# A nanobody against the bacterial UPF0235 protein ENO80_14580

A glutamate on a loop of the bacterial UPF0235 protein ENO80_14580 marks the site where this nanobody is modelled to sit. Every structure and binding effect described here comes from computation, and none has been measured.

Target: MSQWYLKVRLTPRAGRNEVESWDGETLRVRVTAPPAEGQANKACRELLSKALDIPKSAIVLVQGAHSRDKVFRIEQGEPDIVGRFRRQ

Starting nanobody: QVQLQESGGGLVQPGGSLRLSCAASGFTLSNYYLRWYRQAPGEEREFVAFIVGPDGYTNYADSVKGRFTISRDNGKNTLYLQMNSLKPEDTAVYFCVAMDEDGRDSWGQGTQVTVSS

Predicted complex (target, then binder):
Amino acid sequence: MSQWYLKVRLTPRAGRNEVESWDGETLRVRVTAPPAEGQANKACRELLSKALDIPKSAIVLVQGAHSRDKVFRIEQGEPDIVGRFRRQ
Amino acid sequence: QVQLQESGGGLVQPGGSLRLSCAASGFTLSNYYLRWYRQAPGEEREFVAFIVGPDGYTNYADSVKGRFTISRDNGKNTLYLQMNSLKPEDTAVYFCVAMDEDGRDSWGQGTQVTVSS
């Protein structure tokens, strides 16, 4: 069973959806969706699913539902995949 | 009220070891995203390691992988950083940081680690 955790800094109401950068701890993510009623959280999960090639169902928000700083549990894949976003 | 207090810092020779402790009060550590950060003089704070989740999943900055081990003792409500094979570039103030369920960080006061011959 492969399970790992990803720290995300989410910027809602951005100009576009993008995975911006990885700094060794935190993946910076931008979504166009507003922060209201979990819309940004859902958009973040969808963007992570596409960017990491991991099903949405395997990406679980476990901390920071109401904060820009979030922790997701990722239930497949390898943590090394975020390293390609390093060096902005 | 959440409180974090680091201890265990000091002066050590290159190649030496230290174990840092972070005693927590006002919350139960096992429910939190827990980190060590460090700050060298004139530098920004730098991520060192985290531990999270009921299973104690850990990860490390590349610069410390294989040398440092983050752990926690739920019975003592204490976070640890075991630092082996210390180098002069590990010299810094080390901070314990806890993120709660709402994403808020609480920082300790820091403990100085100096690696020098």
């Amino acid at each position: 069973m492969s399970q790992w955790y990803l720290k995300v800094r989410l910027t809602p109401r951005a100009g576009r959806n993008e995975v911006e950068s990885w700094d060794g701890e935190t993946l910076r993510v931008r979504v166009t969706a507003p922060p209201a009623e979990g819309q940004a959280n859902k958009a973040c999960r969808e963007l992570l699913s596409k960017a990491l090639d991991i099903p949405k169902s395997a990406i679980v928000l476990v901390q920071g539902a109401h904060s820009r700083d979030k922790v997701f549990r990722i239930e497949q894949g390898e943590p090394d995949i975020v390293g390609r976003f390093r060096r902005q | 009220q959440v409180q974090l207090q680091e201890s265990g810092g000091g002066l050590v020779q290159p190649g030496g070891s230290l174990r840092l402790s972070c005693a927590a009060s006002g919350f139960t550590l096992s429910n939190y995203y827990l980190r060590w950060y460090r700050q060298a003089p004139g530098e920004e704070r730098e991520f060192v390691a985290f531990i999270v989740g009921p299973d104690g999943y850990t990860n490390y900055a590349d610069s410390v992988k294989g040398r440092f081990t983050i752990s926690r003792d739920n019975g003592k409500n204490t976070l640890y950083l075991q630092m082996n094979s210390l180098k002069p570039e590990d010299t810094a103030v080390y901070f314990c940081v806890a993120m709660d369920e709402d994403g808020r960080d609480s920082w300790g006061q820091g403990t100085q680690v100096t690696v020098s011959s």

Residues are numbered sequentially along each chain, without an antibody numbering scheme. That glutamate is target E25, which forms a salt bridge with binder R35 and hydrogen bonds with binder Y33 and Y37. Nearby, CDR2 covers target W4 and Y5, and CDR3 runs along target Q63 and G64. All replacements are made in the binder, and each design is compared with the current lead, initially the starting nanobody.

## CDR1 and CDR2 against the target's strands

Could Y33W, V52L and G53D boost affinity for the target? No, they are predicted to reduce it sharply. Binder Y33 packs against target K7 and V71, and its backbone hydrogen-bonds to target Q63. V52 rests on target Y5, which G53 grazes. All three replacements add bulk, so crowding is plausible, but the model cannot place this binder reliably enough to show new contacts.

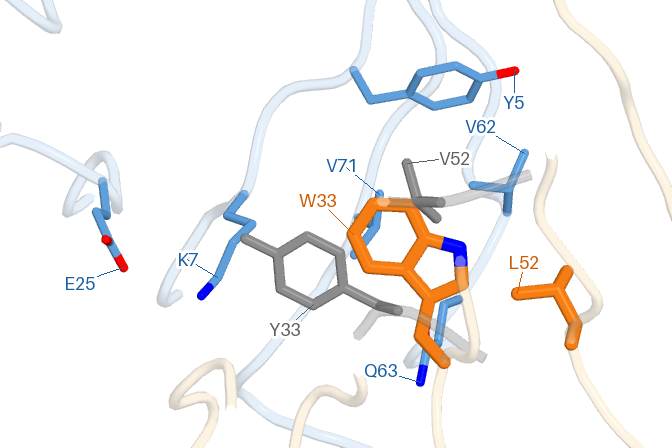
Y33W and V52L are shown near target Y5, K7, E25 and V71, with old side chains gray, new ones orange and target residues blue. The close-ups each come from a single predicted structure, whose polar contacts are dashed; some don't hold up in repeat predictions, and the text doesn't count them.

What is the impact of Y33F, E101D and D102N? Predicted binding strength falls steeply, and the docking becomes uncertain. F33 lacks the hydroxyl that bonds to target E25. In CDR3, E101 pairs with target G64 backbone to backbone, while D102 only brushes target G64 and S67. Both replacements there are conservative, but neither can be cleared of blame.

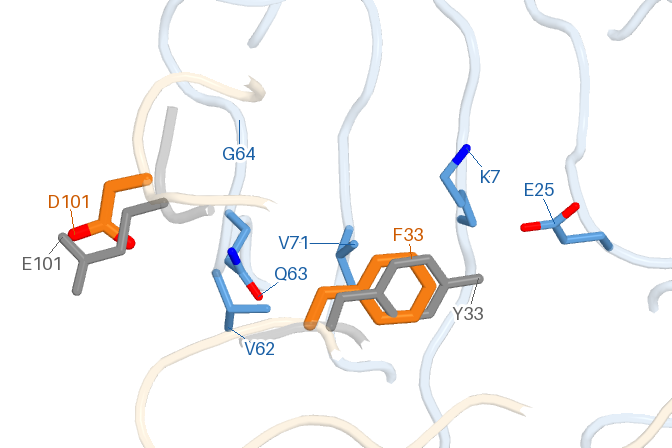
Y33F and E101D are shown with target K7, E25, Q63 and G64.

Should we worry that R35N and V52E might wreck binding? Yes, it is predicted to worsen greatly, with no dependable pose. N35 cannot form a salt bridge with target E25, and E52 puts a charge where valine meets target Y5. These costs may outweigh relief from the repulsion between binder R35 and target K7.

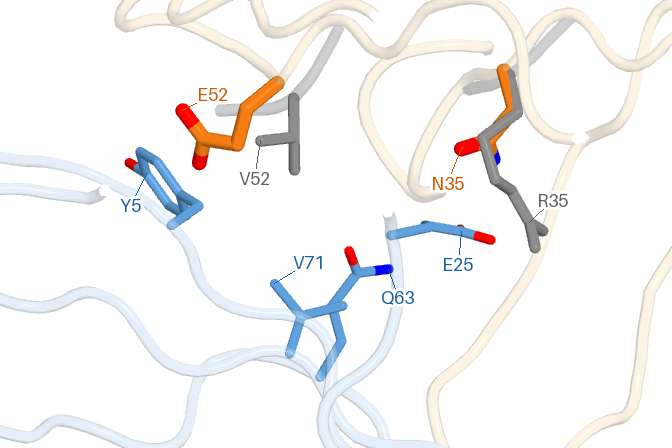
R35N and V52E, laid onto the earlier design's pose, appear with target Y5 and E25.

Could G53K and Y57L strengthen binding? No, the prediction is much weaker binding and no settled placement. Binder Y57 in CDR2 lies against target W4 and Y5, and leucine offers these aromatic residues less flat surface. Lysine at 53 also adds a long, charged side chain where there was none.

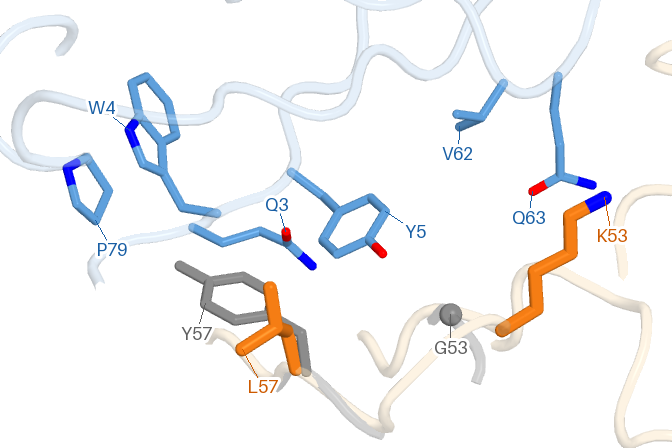
G53K and Y57L, overlaid on the earlier design's pose, appear with target W4, Y5 and P79.

How do N31G, Y33N and D55Q affect binding? Its computed strength drops heavily, leaving the complex poorly defined. N31 only skims target Q63, and D55 skims target Q3 and Y5. The likelier cost is at 33, where a short, polar asparagine seems ill suited to covering target V71 and the hydrocarbon stem of K7.

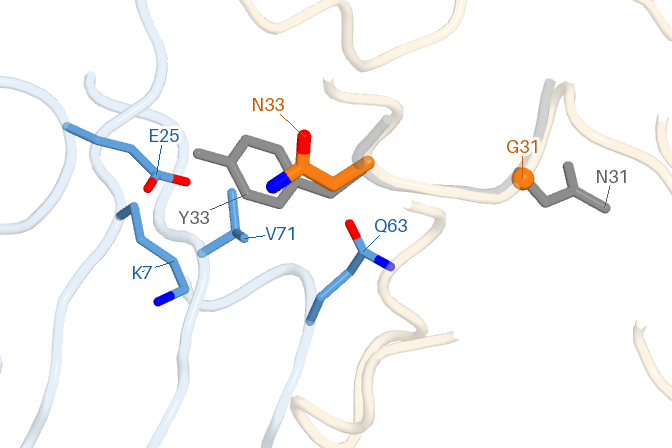
N31G and Y33N, placed on the earlier design's pose, appear with target K7, E25, Q63 and V71.

## CDR3 and the neighbouring loops

Is there reason to fear F50Y, D55V and G103Y? Yes, predicted binding deteriorates badly and no convincing pose emerges. All three original residues make only slight contact: F50 and D55 around target Y5, and G103 with target G64, S67 and D69. Those contacts do not explain the loss, though CDR3 may need glycine's flexibility or small size.

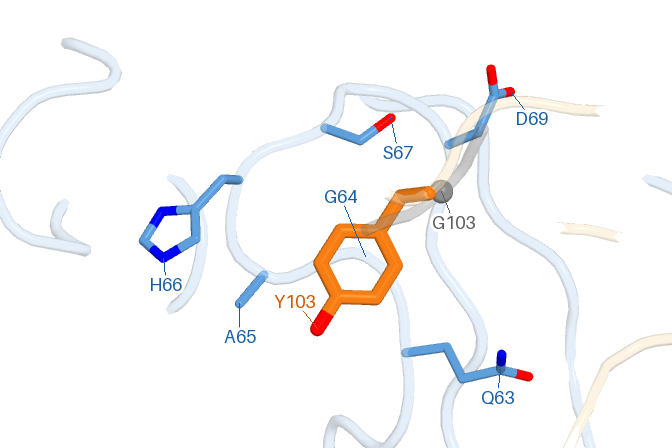
G103Y, laid onto the earlier design's pose, appears with target G64, S67 and D69.

Could Y33F, G53A and D102N raise affinity? No, it is expected to fall a long way, and the model loses confidence in the complex. F33 again gives up the hydrogen bond to target E25, while A53 adds a methyl group near target Y5. Y33F and D102N have now appeared together twice, so their effects remain entangled.

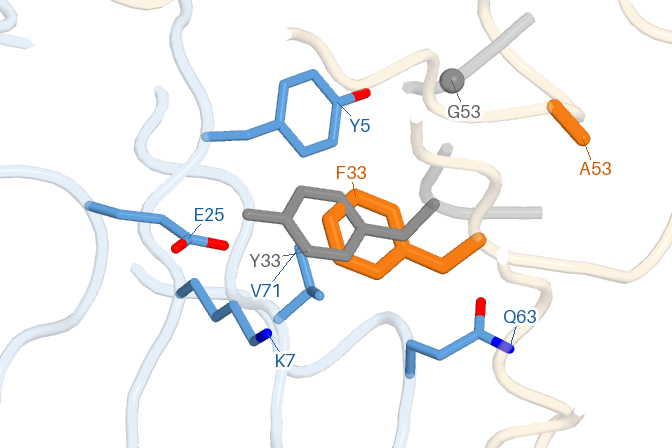
Y33F and G53A are shown with target Y5, K7, E25 and V71.

What do F50Y, D100K and G103A do to binding? They weaken it severely in the prediction, which yields no trustworthy pose. Binder D100 bonds to target Q63 through its backbone, as lysine could in principle. Reversing its charge or replacing G103 might reshape CDR3, although the added hydroxyl at 50 could also matter.

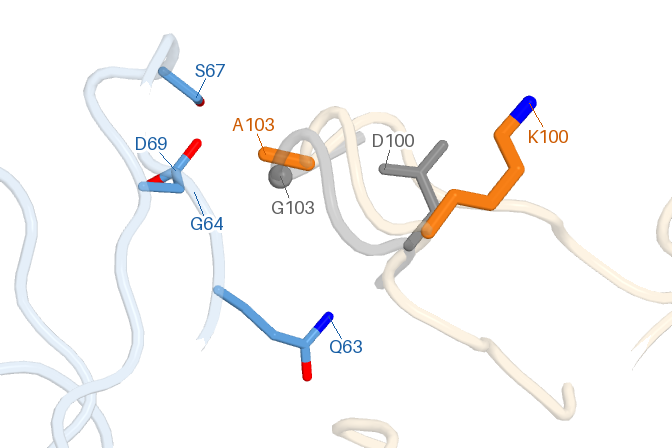
D100K and G103A are shown with target Q63, G64, S67 and D69.

Should R35L, Y57R and D102G concern us? Yes, modelled binding is far poorer, with an unresolved docking position. Leucine at 35 cannot pair with the charge of target E25, and arginine at 57 trades a ring for a flexible, charged chain beside target W4 and Y5. G102 may also loosen CDR3.

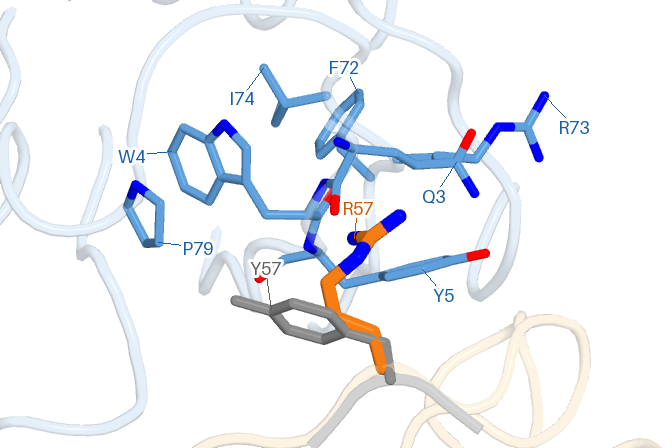
Y57R, overlaid on the earlier design's pose, appears with target W4, Y5, R73 and P79.

Could Y33M, Y57F and D102S boost affinity? Yes, they are predicted to boost it, and this design becomes the current lead. M33 keeps the packing on target K7 and V71 but loses the hydrogen bonds to E25 and Q63, so tyrosine's bond to E25 is dispensable here. F57 retains target W4 and Y5 and adds P79, while S102 stays peripheral.

Elsewhere, binder N59 gains a hydrogen bond to the backbone of target G24. Binder Y37 stops packing on target E25, and binder M99 on target Q63 and D69. A flexible methionine and a less polar ring may fit their nonpolar neighbours better, but no single replacement can take the credit.

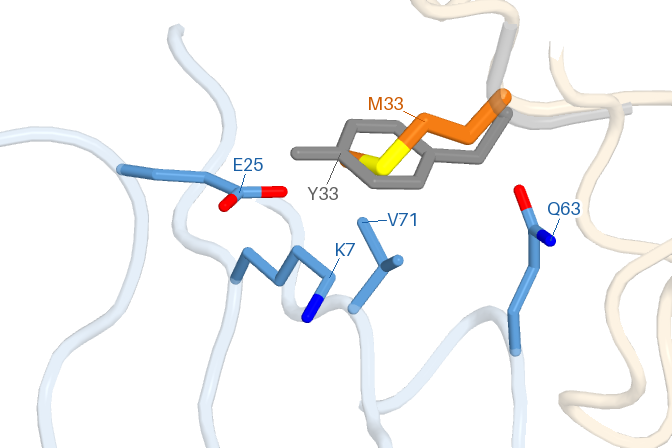
Y33M is shown with target K7, E25, Q63 and V71.

## The rim around target Q63 and Y5

What is the impact of Y32D and P54S? Predicted binding falls far below that of the current lead, and the pose is doubtful. Y32 in CDR1 only grazes target Q63, as P54 in CDR2 does target Y5. These contacts offer little explanation, though losing proline's rigidity could unsettle CDR2.

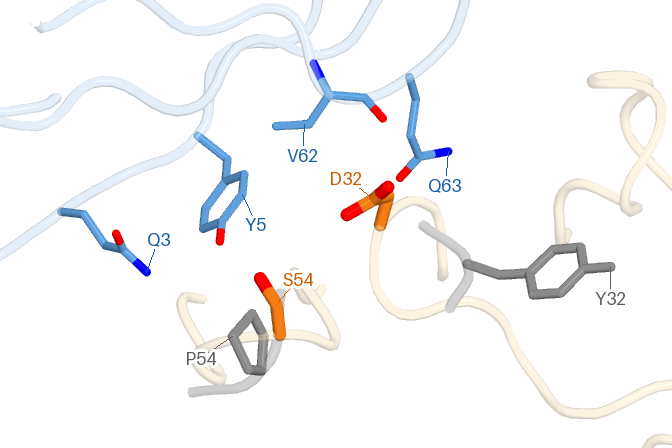
Y32D and P54S, placed on the earlier design's pose, appear with target Y5 and Q63.

Might D55Y, F57G and E101I damage binding? Yes, a large loss is predicted, with no reliable arrangement of the two proteins. Glycine removes the whole side chain that covers target W4, Y5 and P79. Y55 adds bulk near target Q3, and the branched I101 might disturb the backbone pairing with target G64.

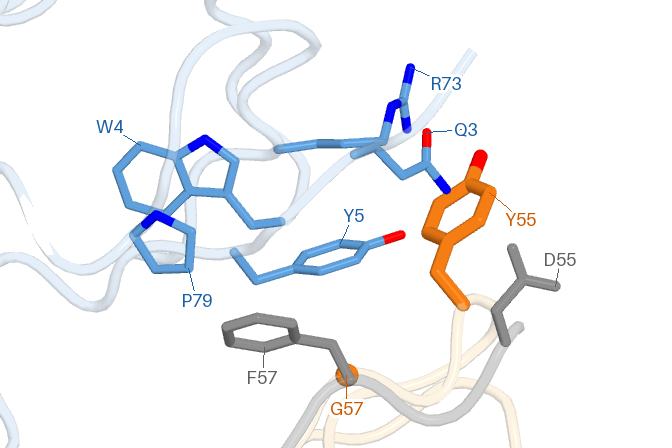
D55Y and F57G, laid onto the earlier design's pose, appear with target Q3, W4, Y5 and P79.

Could Y32T and G53L tighten binding? No, it is expected to be much looser, and the binder finds no clear position. Threonine shortens a side chain at the edge of target Q63, and leucine adds one near target Y5. Every design replacing G53 has fared poorly, which suggests limited room or a backbone shape that needs glycine.

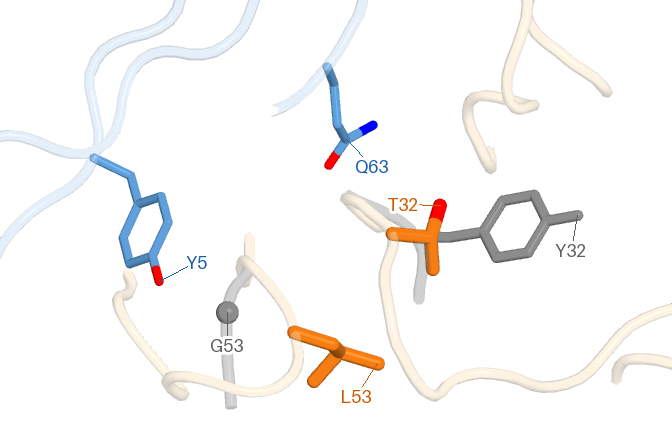
Y32T and G53L, overlaid on the earlier design's pose, appear with target Y5 and Q63.

How do S102H and G103Y change binding strength? The computed effect is a steep decrease, without a credible pose. Two small CDR3 residues that skim target G64 and S67 both become rings. They may crowd that target loop or bend CDR3 away from it.

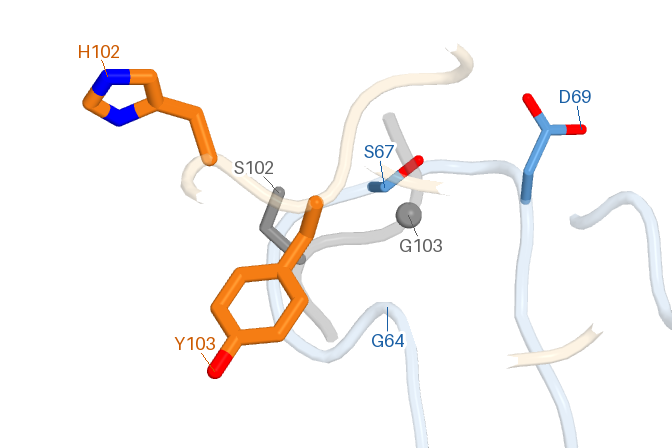
S102H and G103Y, placed on the earlier design's pose, appear with target G64, S67 and D69.

## The aromatic patch and the CDR3 edge

Should we worry about P54A, F57L and S102P? Yes, predicted binding suffers greatly and the docking is unreliable. Leucine again replaces the ring facing target W4 and Y5. CDR2 also loses a proline while CDR3 gains one, so altered loop shapes may contribute.

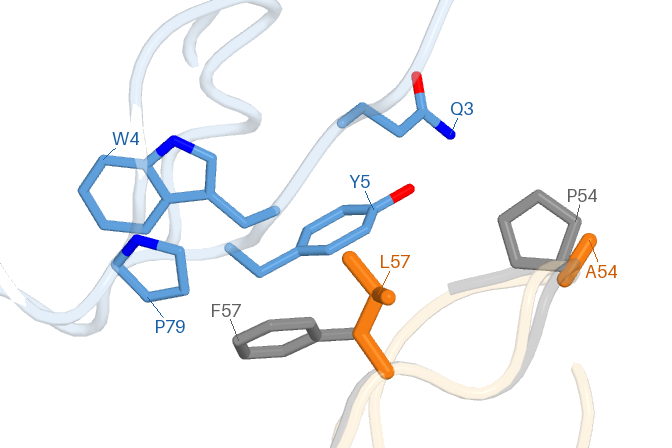
P54A and F57L, laid onto the earlier design's pose, appear with target W4, Y5 and P79.

Could Y32Q and S102D improve affinity? Yes, predicted affinity rises, and this design takes over as the current lead. Q32 packs against target Q63, which tyrosine only grazed, and binder M99 gains packing on target Q63 and V71. D102 restores the starting residue and lightly meets target G64, H66 and S67. Glutamine may combine reach and flexibility in a way that tyrosine, aspartate and threonine do not, although its effect is not isolated.

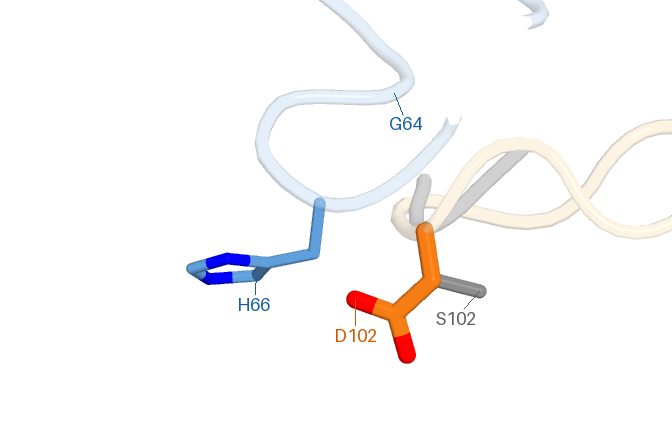
S102D is shown with target G64 and H66.

What effect do F50I, F57W and G103Y have? Binding is predicted to weaken drastically, and no pose is well supported. W57 stays aromatic but may be too large for the patch of target W4, Y5 and P79. I50 removes a ring lying near target Y5 and E25, and Y103 again replaces the CDR3 glycine.

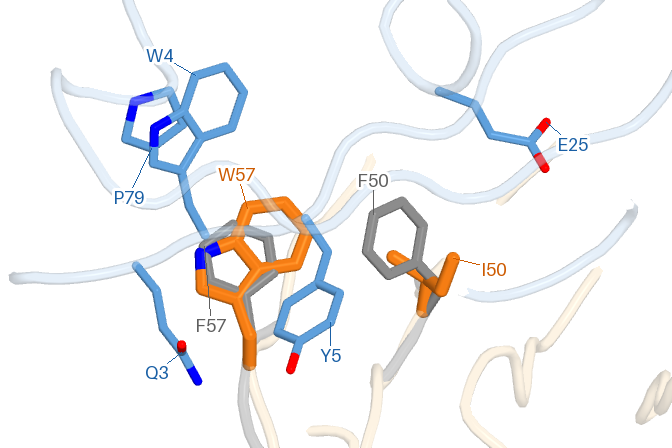
F50I and F57W, overlaid on the earlier design's pose, appear with target W4, Y5, E25 and P79.

Could P54A, D100Y and G103Y undermine binding? Yes, the prediction is far worse, and the binder's placement is uncertain. A54 relaxes CDR2 near target Y5, while two tyrosines enter CDR3. Their bulk might displace the binder's backbone at 100 from its hydrogen bond with target Q63.

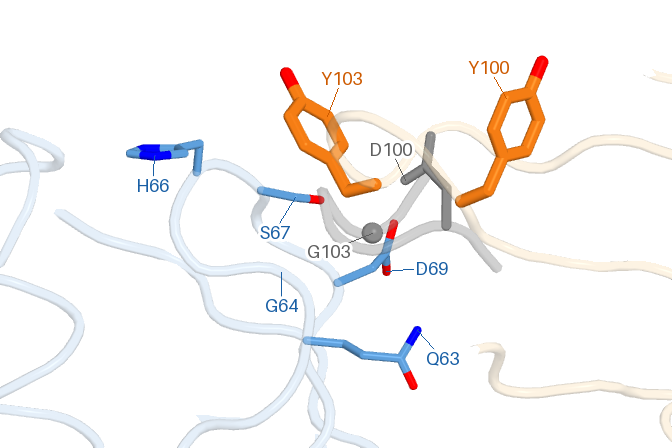
D100Y and G103Y, placed on the earlier design's pose, appear with target Q63, G64, S67 and D69.

## What this target wants from a binder

The best design overall carries Y32Q, Y33M and Y57F, with D102 back as it began. It is predicted to bind far better than the starting nanobody, through a confidently modelled interface.

Its sequence: QVQLQESGGGLVQPGGSLRLSCAASGFTLSNQMLRWYRQAPGEEREFVAFIVGPDGFTNYADSVKGRFTISRDNGKNTLYLQMNSLKPEDTAVYFCVAMDEDGRDSWGQGTQVTVSS

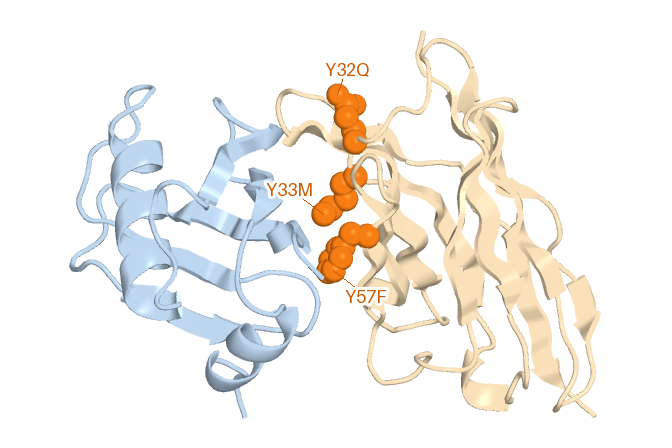
The whole final complex is shown with the target pale blue, the binder pale orange and the side chains that differ from the start as orange spheres.

The predictions favor nonpolar side chains of moderate size over the target's strands: binder M33 on K7 and V71, M99 on Q63 and V71, V52 on Y5, and F57 on W4, Y5 and P79. Target Q63 is a hub, packing against binder Q32 and taking hydrogen bonds from the binder's backbone at 33, 99 and 100. Binder E101 extends this backbone contact to target G64.

Around target E25, the favored designs keep the positive charge of R35, the hydrogen bond from Y37 and the packing of F47. Binder N59 bonds to the backbone of target G24, and binder D62 forms a salt bridge with target R86.

The predictions disfavor losing R35, putting a non-aromatic residue or tryptophan at 57, adding bulk to CDR3, and replacing G53, P54 or G103, slight as the contacts of these three are. Every design changes several residues at once, so each of these warnings is an inference from combinations.